Student: Which surface of this bacterial RusA family crossover junction endodeoxyribonuclease does the nanobody cover?

Target: MTDESLVIILPLPAKNLHPNHPIASMKGRFAKASAAKRYRKLAREHIRQEEISSAPWPHIEVQVTFYHPTKRRRDTDNAIASIKSAYDGIVDSGLVSDDTPEYMTRREPEFKFDPEFPRIEFVLTRLERPK

Starting nanobody: QVQLVESGGGLVQAGGSLRLSCAASGSILNHQMGGWYRQAPGKQRELVAVILGLGFTFYADSVEGRSTISSDNAKNTVYLQLSSLKPEDTAVYYCNARPSRRGRNPEVYQYWGQGTQVTVSS

Modelled complex:
């Protein structure tokens, strides 16, 4: 059966959330922590405003697509790391109980070129777990 | 089912302003995104502006600083204010909505309006 899904669209993460971004000061470390907190809150609040359910979904499948403004090659692991705080926000929202395999399946991310509208798209699909 | 109706287009002098409106008829539950696109004759449709949930906005370079997208959730309406208009802004402007929720059976991922003509004379 086709299950319901939620699509959230976020801006690309701040540059200092990329693992290769140089950080050489305490001010820079504080700024990175603040950026992560803001991105986490952004993901959480996008989901909460949908008012989907009072109870968490039993399981979700997550498909993420990165829409980059350039065709430059990107390290897949670094790209995933740059949006880690958004996954924390998904759990914070109450949509799902946790990000462990019992509750969340993460599909291989997709990477696309879109110079007009750089963004991150999450498709969060509700799955049932009998028993 | 959802219908999007654009209004506010027309003929305007270069340097002038227009406010485009996109009103939804029917229920557009739980929208995360409203957008405006445009298409000039002989060209591909291009993005103008997007408003996401929580008020985050994104603008095409060609209109940055000359446009403002906003929403009025109580009226189920998205607005695009265009200012300092140039002849190259002449196009049919379309609004777009992407529902955040996709039900078990529906496969509709976007809705488009019929378009409203904007003509900027020199």
């Amino acid at each position: 059966m086709t299950d319901e899904s939620l699509v959230i669209i976020l801006p690309l993460p701040a540059k200092n959330l990329h693992p290769n971004h140089p950080i050489a000061s305490m001010k820079g470390r504080f700024a990175k922590a603040s950026a992560a907190k803001r991105y986490r809150k952004l993901a959480r609040e996008h989901i909460r405003q949908e008012e989907i359910s009072s109870a968490p979904w039993p399981h979700i499948e997550v498909q993420v697509t990165f829409y980059h403004p350039t065709k430059r090659r990107r390290d897949t692991d670094n790209a995933i790391a740059s949006i880690k705080s958004a996954y924390d926000g998904i759990v914070d929202s109450g949509l799902v109980s946790d990000d462990t395999p019992e509750y969340m399946t993460r599909r291989e991310p997709e990477f696309k070129f879109d110079p007009e509208f750089p963004r991150i798209e999450f498709v969060l699909t509700r799955l049932e777990r009998p028993k | 089912q959802v219908q999007l109706v654009e209004s506010g287009g027309g003929l305007v002098q270069a340097g002038g302003s227009l406010r485009l409106s996109c009103a939804a008829s029917g229920s557009i539950l739980n929208h995360q995104m409203g957008g405006w696109y445009r298409q000039a004759p002989g060209k591909q449709r291009e993005l103008v502006a997007v408003i996401l949930g929580l008020g985050f906005t994104f603008y095409a370079d060609s209109v940055e600083g000359r446009s403002t997208i906003s929403s009025d959730n109580a009226k189920n309406t998205v607005y695009l204010q265009l200012s300092s208009l140039k002849p190259e802004d002449t196009a049919v402007y379309y609004c777009n909505a992407r529902p955040s929720r996709r039900g078990r059976n529906p496969e509709v991922y976007q809705y488009w309006g019929q378009g409203t003509q904007v003509t900027v004379s020199s």

Tutor: Numbering each chain sequentially, it covers the target's strand around V7 and I9, the helix bearing H46 and E50, and the loop holding E116 and F117. The structures are computed, as is every verdict on binding; nothing is measured.

Student: Do N to S at position 30, F to D at 58 and R to Y at 104 improve recognition?

Tutor: No, predicted recognition worsens. Binder F58 in CDR2 rests against target E116, F117 and P118, whereas aspartate makes no lasting contact. Losing that ring may matter, though the other substitutions, at marginal contacts, could contribute.

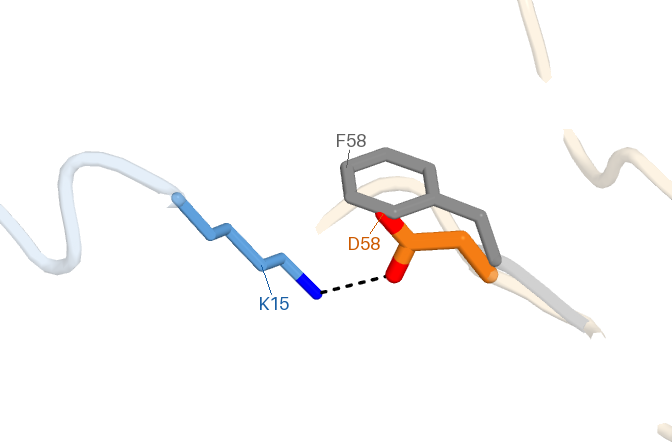
F to D at position 58 near target K15, with the old binder overlaid on the new pose: old side chain gray, new orange, target blue. These views use one predicted model apiece and draw its polar contacts as dashes; the text counts only contacts that most of the models share.

Student: Do V to T at position 50, F to L at 58 and G to N at 103 make the binder less effective?

Tutor: Yes, far less effective in the prediction, which yields no reliable pose. Binder V50 and F58 both lie against target F117, so disturbing them together may be costly, but no single substitution can be blamed.

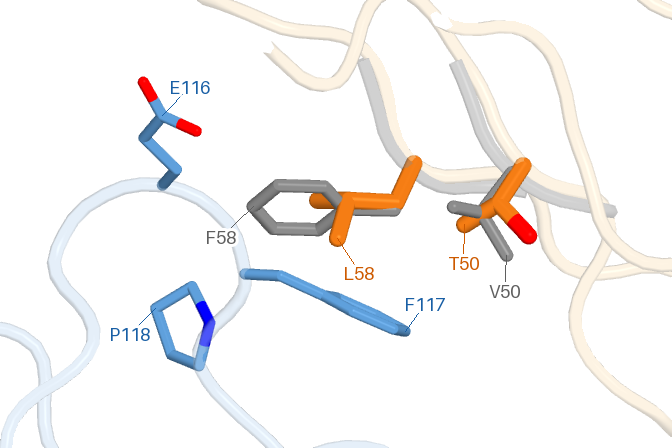
F to L at position 58 and V to T at 50, overlaid on the earlier pose near target E116, F117 and P118.

Student: Could N to S at position 30 and Q to S at 32 weaken the interaction?

Tutor: Unlikely; they are predicted to strengthen it, and this becomes the baseline. Both original CDR1 residues graze target E50. Neither serine holds a contact, but binder H31 now hydrogen-bonds and packs with E50, perhaps because smaller neighbors give it room.

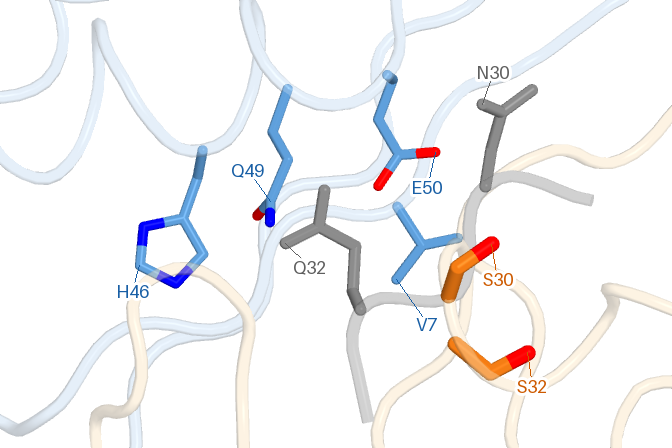
Q to S at position 32 and N to S at 30, with target V7, H46, Q49 and E50.

Student: After S to D at position 100, how well does it bind?

Tutor: Far less well, the model predicts. Binder S100 in CDR3 pairs its backbone with target V7 and hydrogen-bonds to E50. Aspartate loses both bonds, plausibly because the acidic E50 repels it.

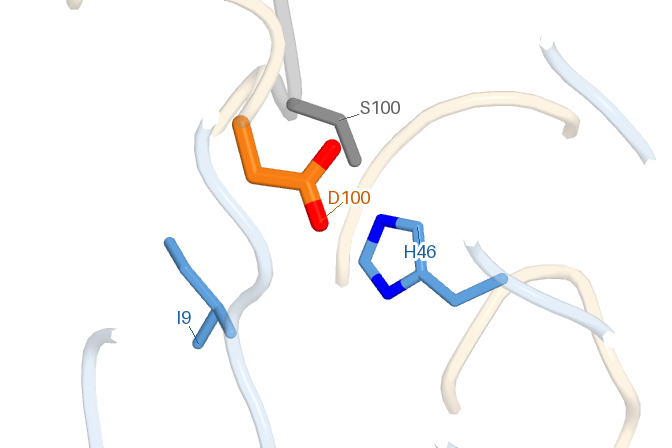
S to D at position 100 near target I9 and H46, with the old binder overlaid on the new pose.

Student: Could R to L at position 102 give a tighter hold?

Tutor: Yes, a tighter predicted hold, and we carry it forward. Leucine keeps arginine's backbone bond to target S5 and its packing on V7, a nonpolar neighbor that may suit it better. CDR1 also shifts: binder S30 replaces H31 in bonding to target E50, and S32 reaches target I9.

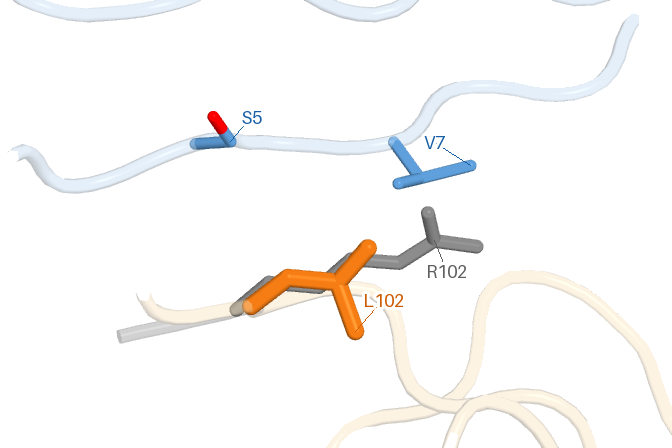
R to L at position 102, with target S5 and V7.

Student: Does G to S at position 53 make a better or worse binder?

Tutor: Neither; predicted binding stays comparable, so the baseline stands. Serine hydrogen-bonds to target H46 and Q49, which glycine only brushes. Those bonds may merely replace bonds to water.

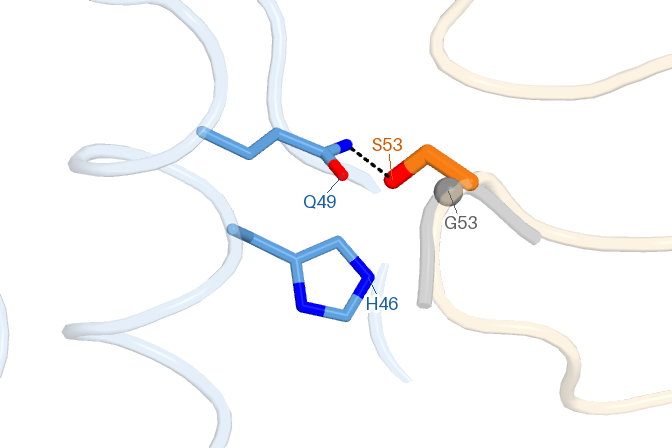
G to S at position 53, with target H46 and Q49.

Student: Do H to N at position 31, G to M at 53 and S to R at 100 improve recognition?

Tutor: No, computed recognition worsens sharply. Binder position 31 stays out of contact, while methionine meets target H46 and R48. Arginine keeps the backbone bond to target V7 and forms a salt bridge with E51, but loses the bond to E50 and approaches the positive R48. Bulk or repulsion could be responsible.

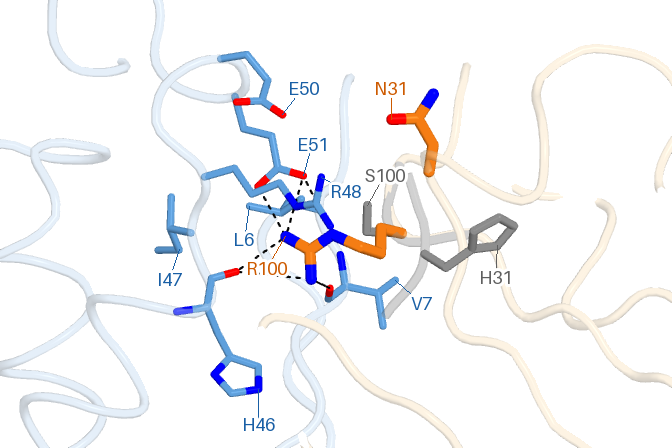
S to R at position 100 and H to N at 31, with target V7, H46, R48, E50 and E51.

Student: Does L to A at position 52 make the binder less effective?

Tutor: Yes, much less effective by prediction. Binder L52 in CDR2 nestles against target I9, L10 and F117; alanine only skims H46. Binder F56 picks up two of those contacts, but apparently cannot replace leucine in this hydrophobic patch.

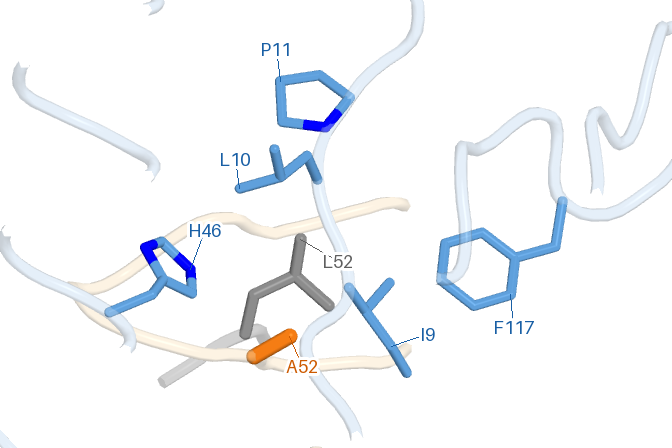
L to A at position 52, with target I9, L10, H46 and F117.

Student: Could R to W at position 98 and G to Q at 103 weaken the interaction?

Tutor: Yes, the model expects it to weaken. Tryptophan trades arginine's salt bridge with target E121 for a hydrogen bond and packs against I9 and F117. Binder S32, M33 and L52 each lose a contact, suggesting crowding. Glutamine only grazes the target's N-terminus, but its role is not isolated.

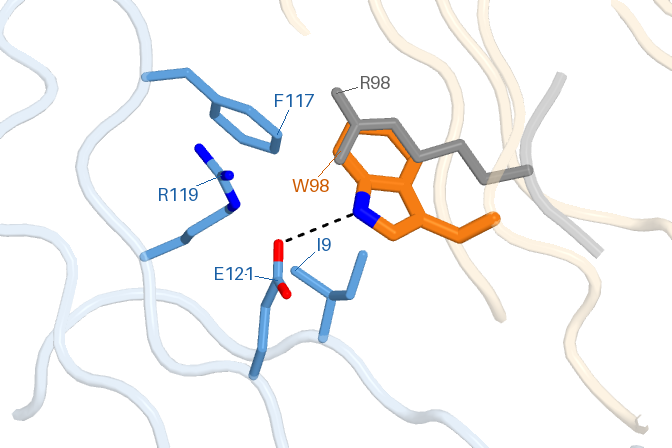
R to W at position 98, with target I9, F117, R119 and E121.

Student: After F to Y at position 58, how well does it bind?

Tutor: Probably about as well as before, so the baseline stays. Both rings sit against target P11 and F117, and the hydroxyl adds no modelled bond.

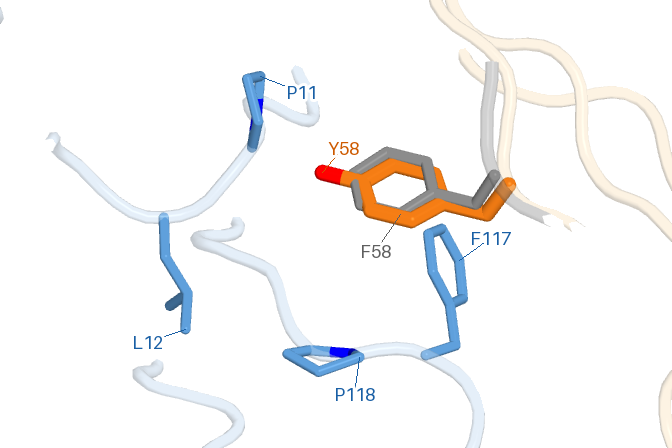
F to Y at position 58, with target P11, F117 and P118.

Student: Could R to I at position 101 give a tighter hold?

Tutor: No, a looser hold is predicted. Binder R101 lies against target I52, which isoleucine hardly reaches. A long, positive side chain probably suits this acidic neighborhood better.

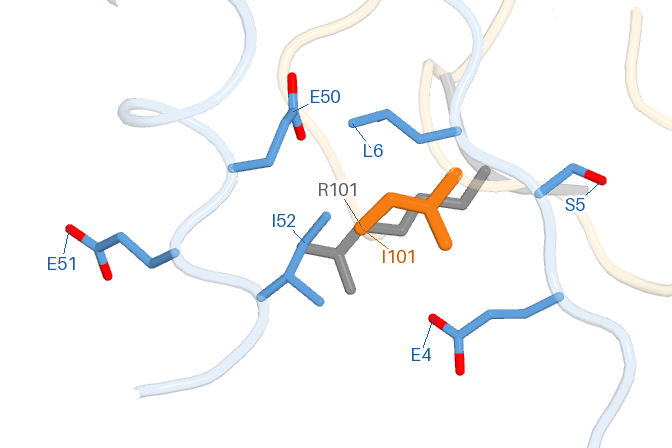
R to I at position 101, with target E4, E50, E51 and I52.

Student: Do S to N at position 32, V to I at 50 and P to L at 99 make a better or worse binder?

Tutor: A far worse one, computationally. Isoleucine still meets target F117, but asparagine loses I9, and the salt bridge from binder R98 to target E121 disappears. Proline barely reaches target V7, yet may brace CDR3 as leucine cannot. The causes remain entangled.

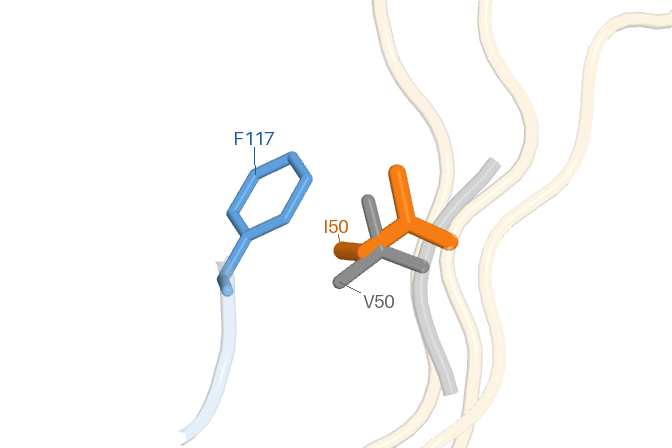
V to I at position 50, with target F117.

Student: Do S to V at position 32, G to Q at 53 and F to H at 56 improve recognition?

Tutor: No; predicted recognition is about the same, and the baseline stays. Valine extends packing from target I9 to V7 and I8, and glutamine bonds to H46's backbone and E50. However, histidine keeps only target P11, dropping L42, and binder framework L47 releases target E116. Gains and losses may cancel.

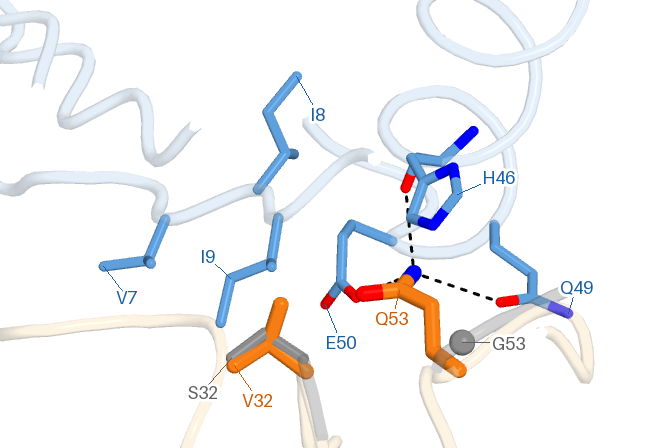
S to V at position 32 and G to Q at 53, with target V7, I8, I9, H46 and E50.

Student: Does F to H at position 58 make the binder less effective?

Tutor: No, it is predicted to be more effective, and becomes the baseline. Histidine gives up target P11 but stays against F117 and hydrogen-bonds to E116's backbone. A ring with a well-placed polar atom seems to suit this loop.

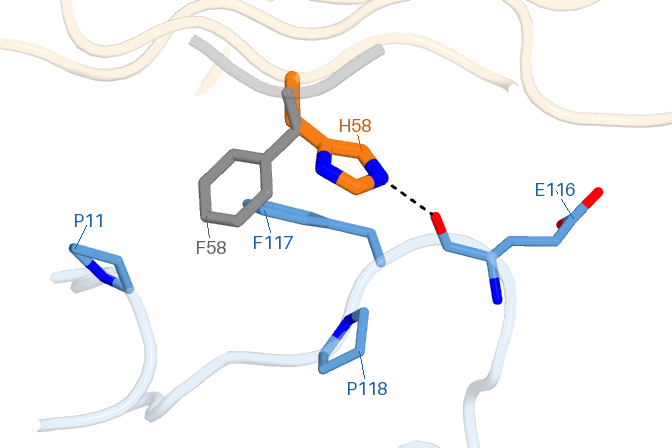
F to H at position 58, with target P11, E116 and F117.

Student: Could H to F at position 31, G to A at 53 and G to N at 103 weaken the interaction?

Tutor: Unlikely; the prediction strengthens it, and all three are kept. The contacts do not explain why: position 31 remains unengaged, 53 loses a backbone bond to target Q49, and 103 still only brushes the target's N-terminus.

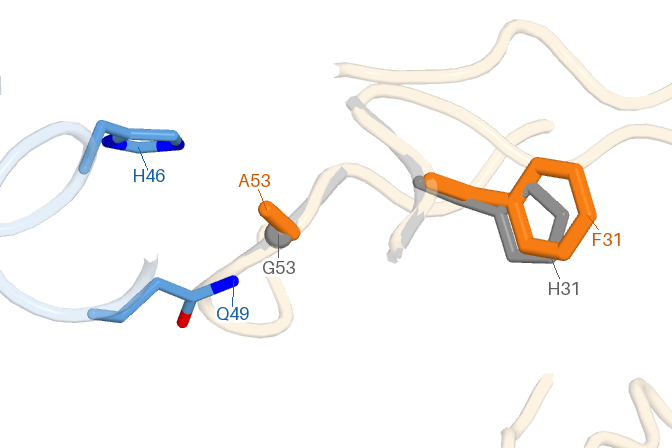
G to A at position 53 and H to F at 31, with target H46 and Q49.

Student: Which design is best overall?

Tutor: That one, predicted to bind far better than the start, with a confidently modelled interface: QVQLVESGGGLVQAGGSLRLSCAASGSILSFSMGGWYRQAPGKQRELVAVILALGFTHYADSVEGRSTISSDNAKNTVYLQLSSLKPEDTAVYYCNARPSRLNRNPEVYQYWGQGTQVTVSS

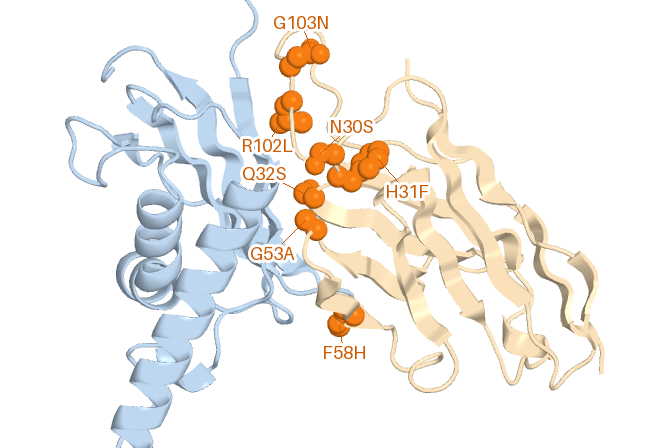
The final complex, target pale blue and binder pale orange, with side chains that differ from the start as orange spheres.

Student: What does this target want from a binder?

Tutor: The predictions favor hydrophobic cover over target I9, L10 and F117, especially from binder L52, supported by M33, V50 and F56. At binder position 58, they favor a ring, best of all histidine bonding to target E116's backbone.

In CDR3, they favor backbone pairing with target V7 and S5, through a small, neutral serine at 100 and a nonpolar leucine at 102. Arginine suits 101, near target E50 and I52, and probably 98, opposite E121. Serines at binder 30 and 32 are favored as a pair.

They argue against shrinking binder L52, putting aspartate at 100 or isoleucine at 101, and, less certainly, adding bulk at 98 or 100. Extra hydrogen bonds from binder position 53 bring no predicted gain by themselves.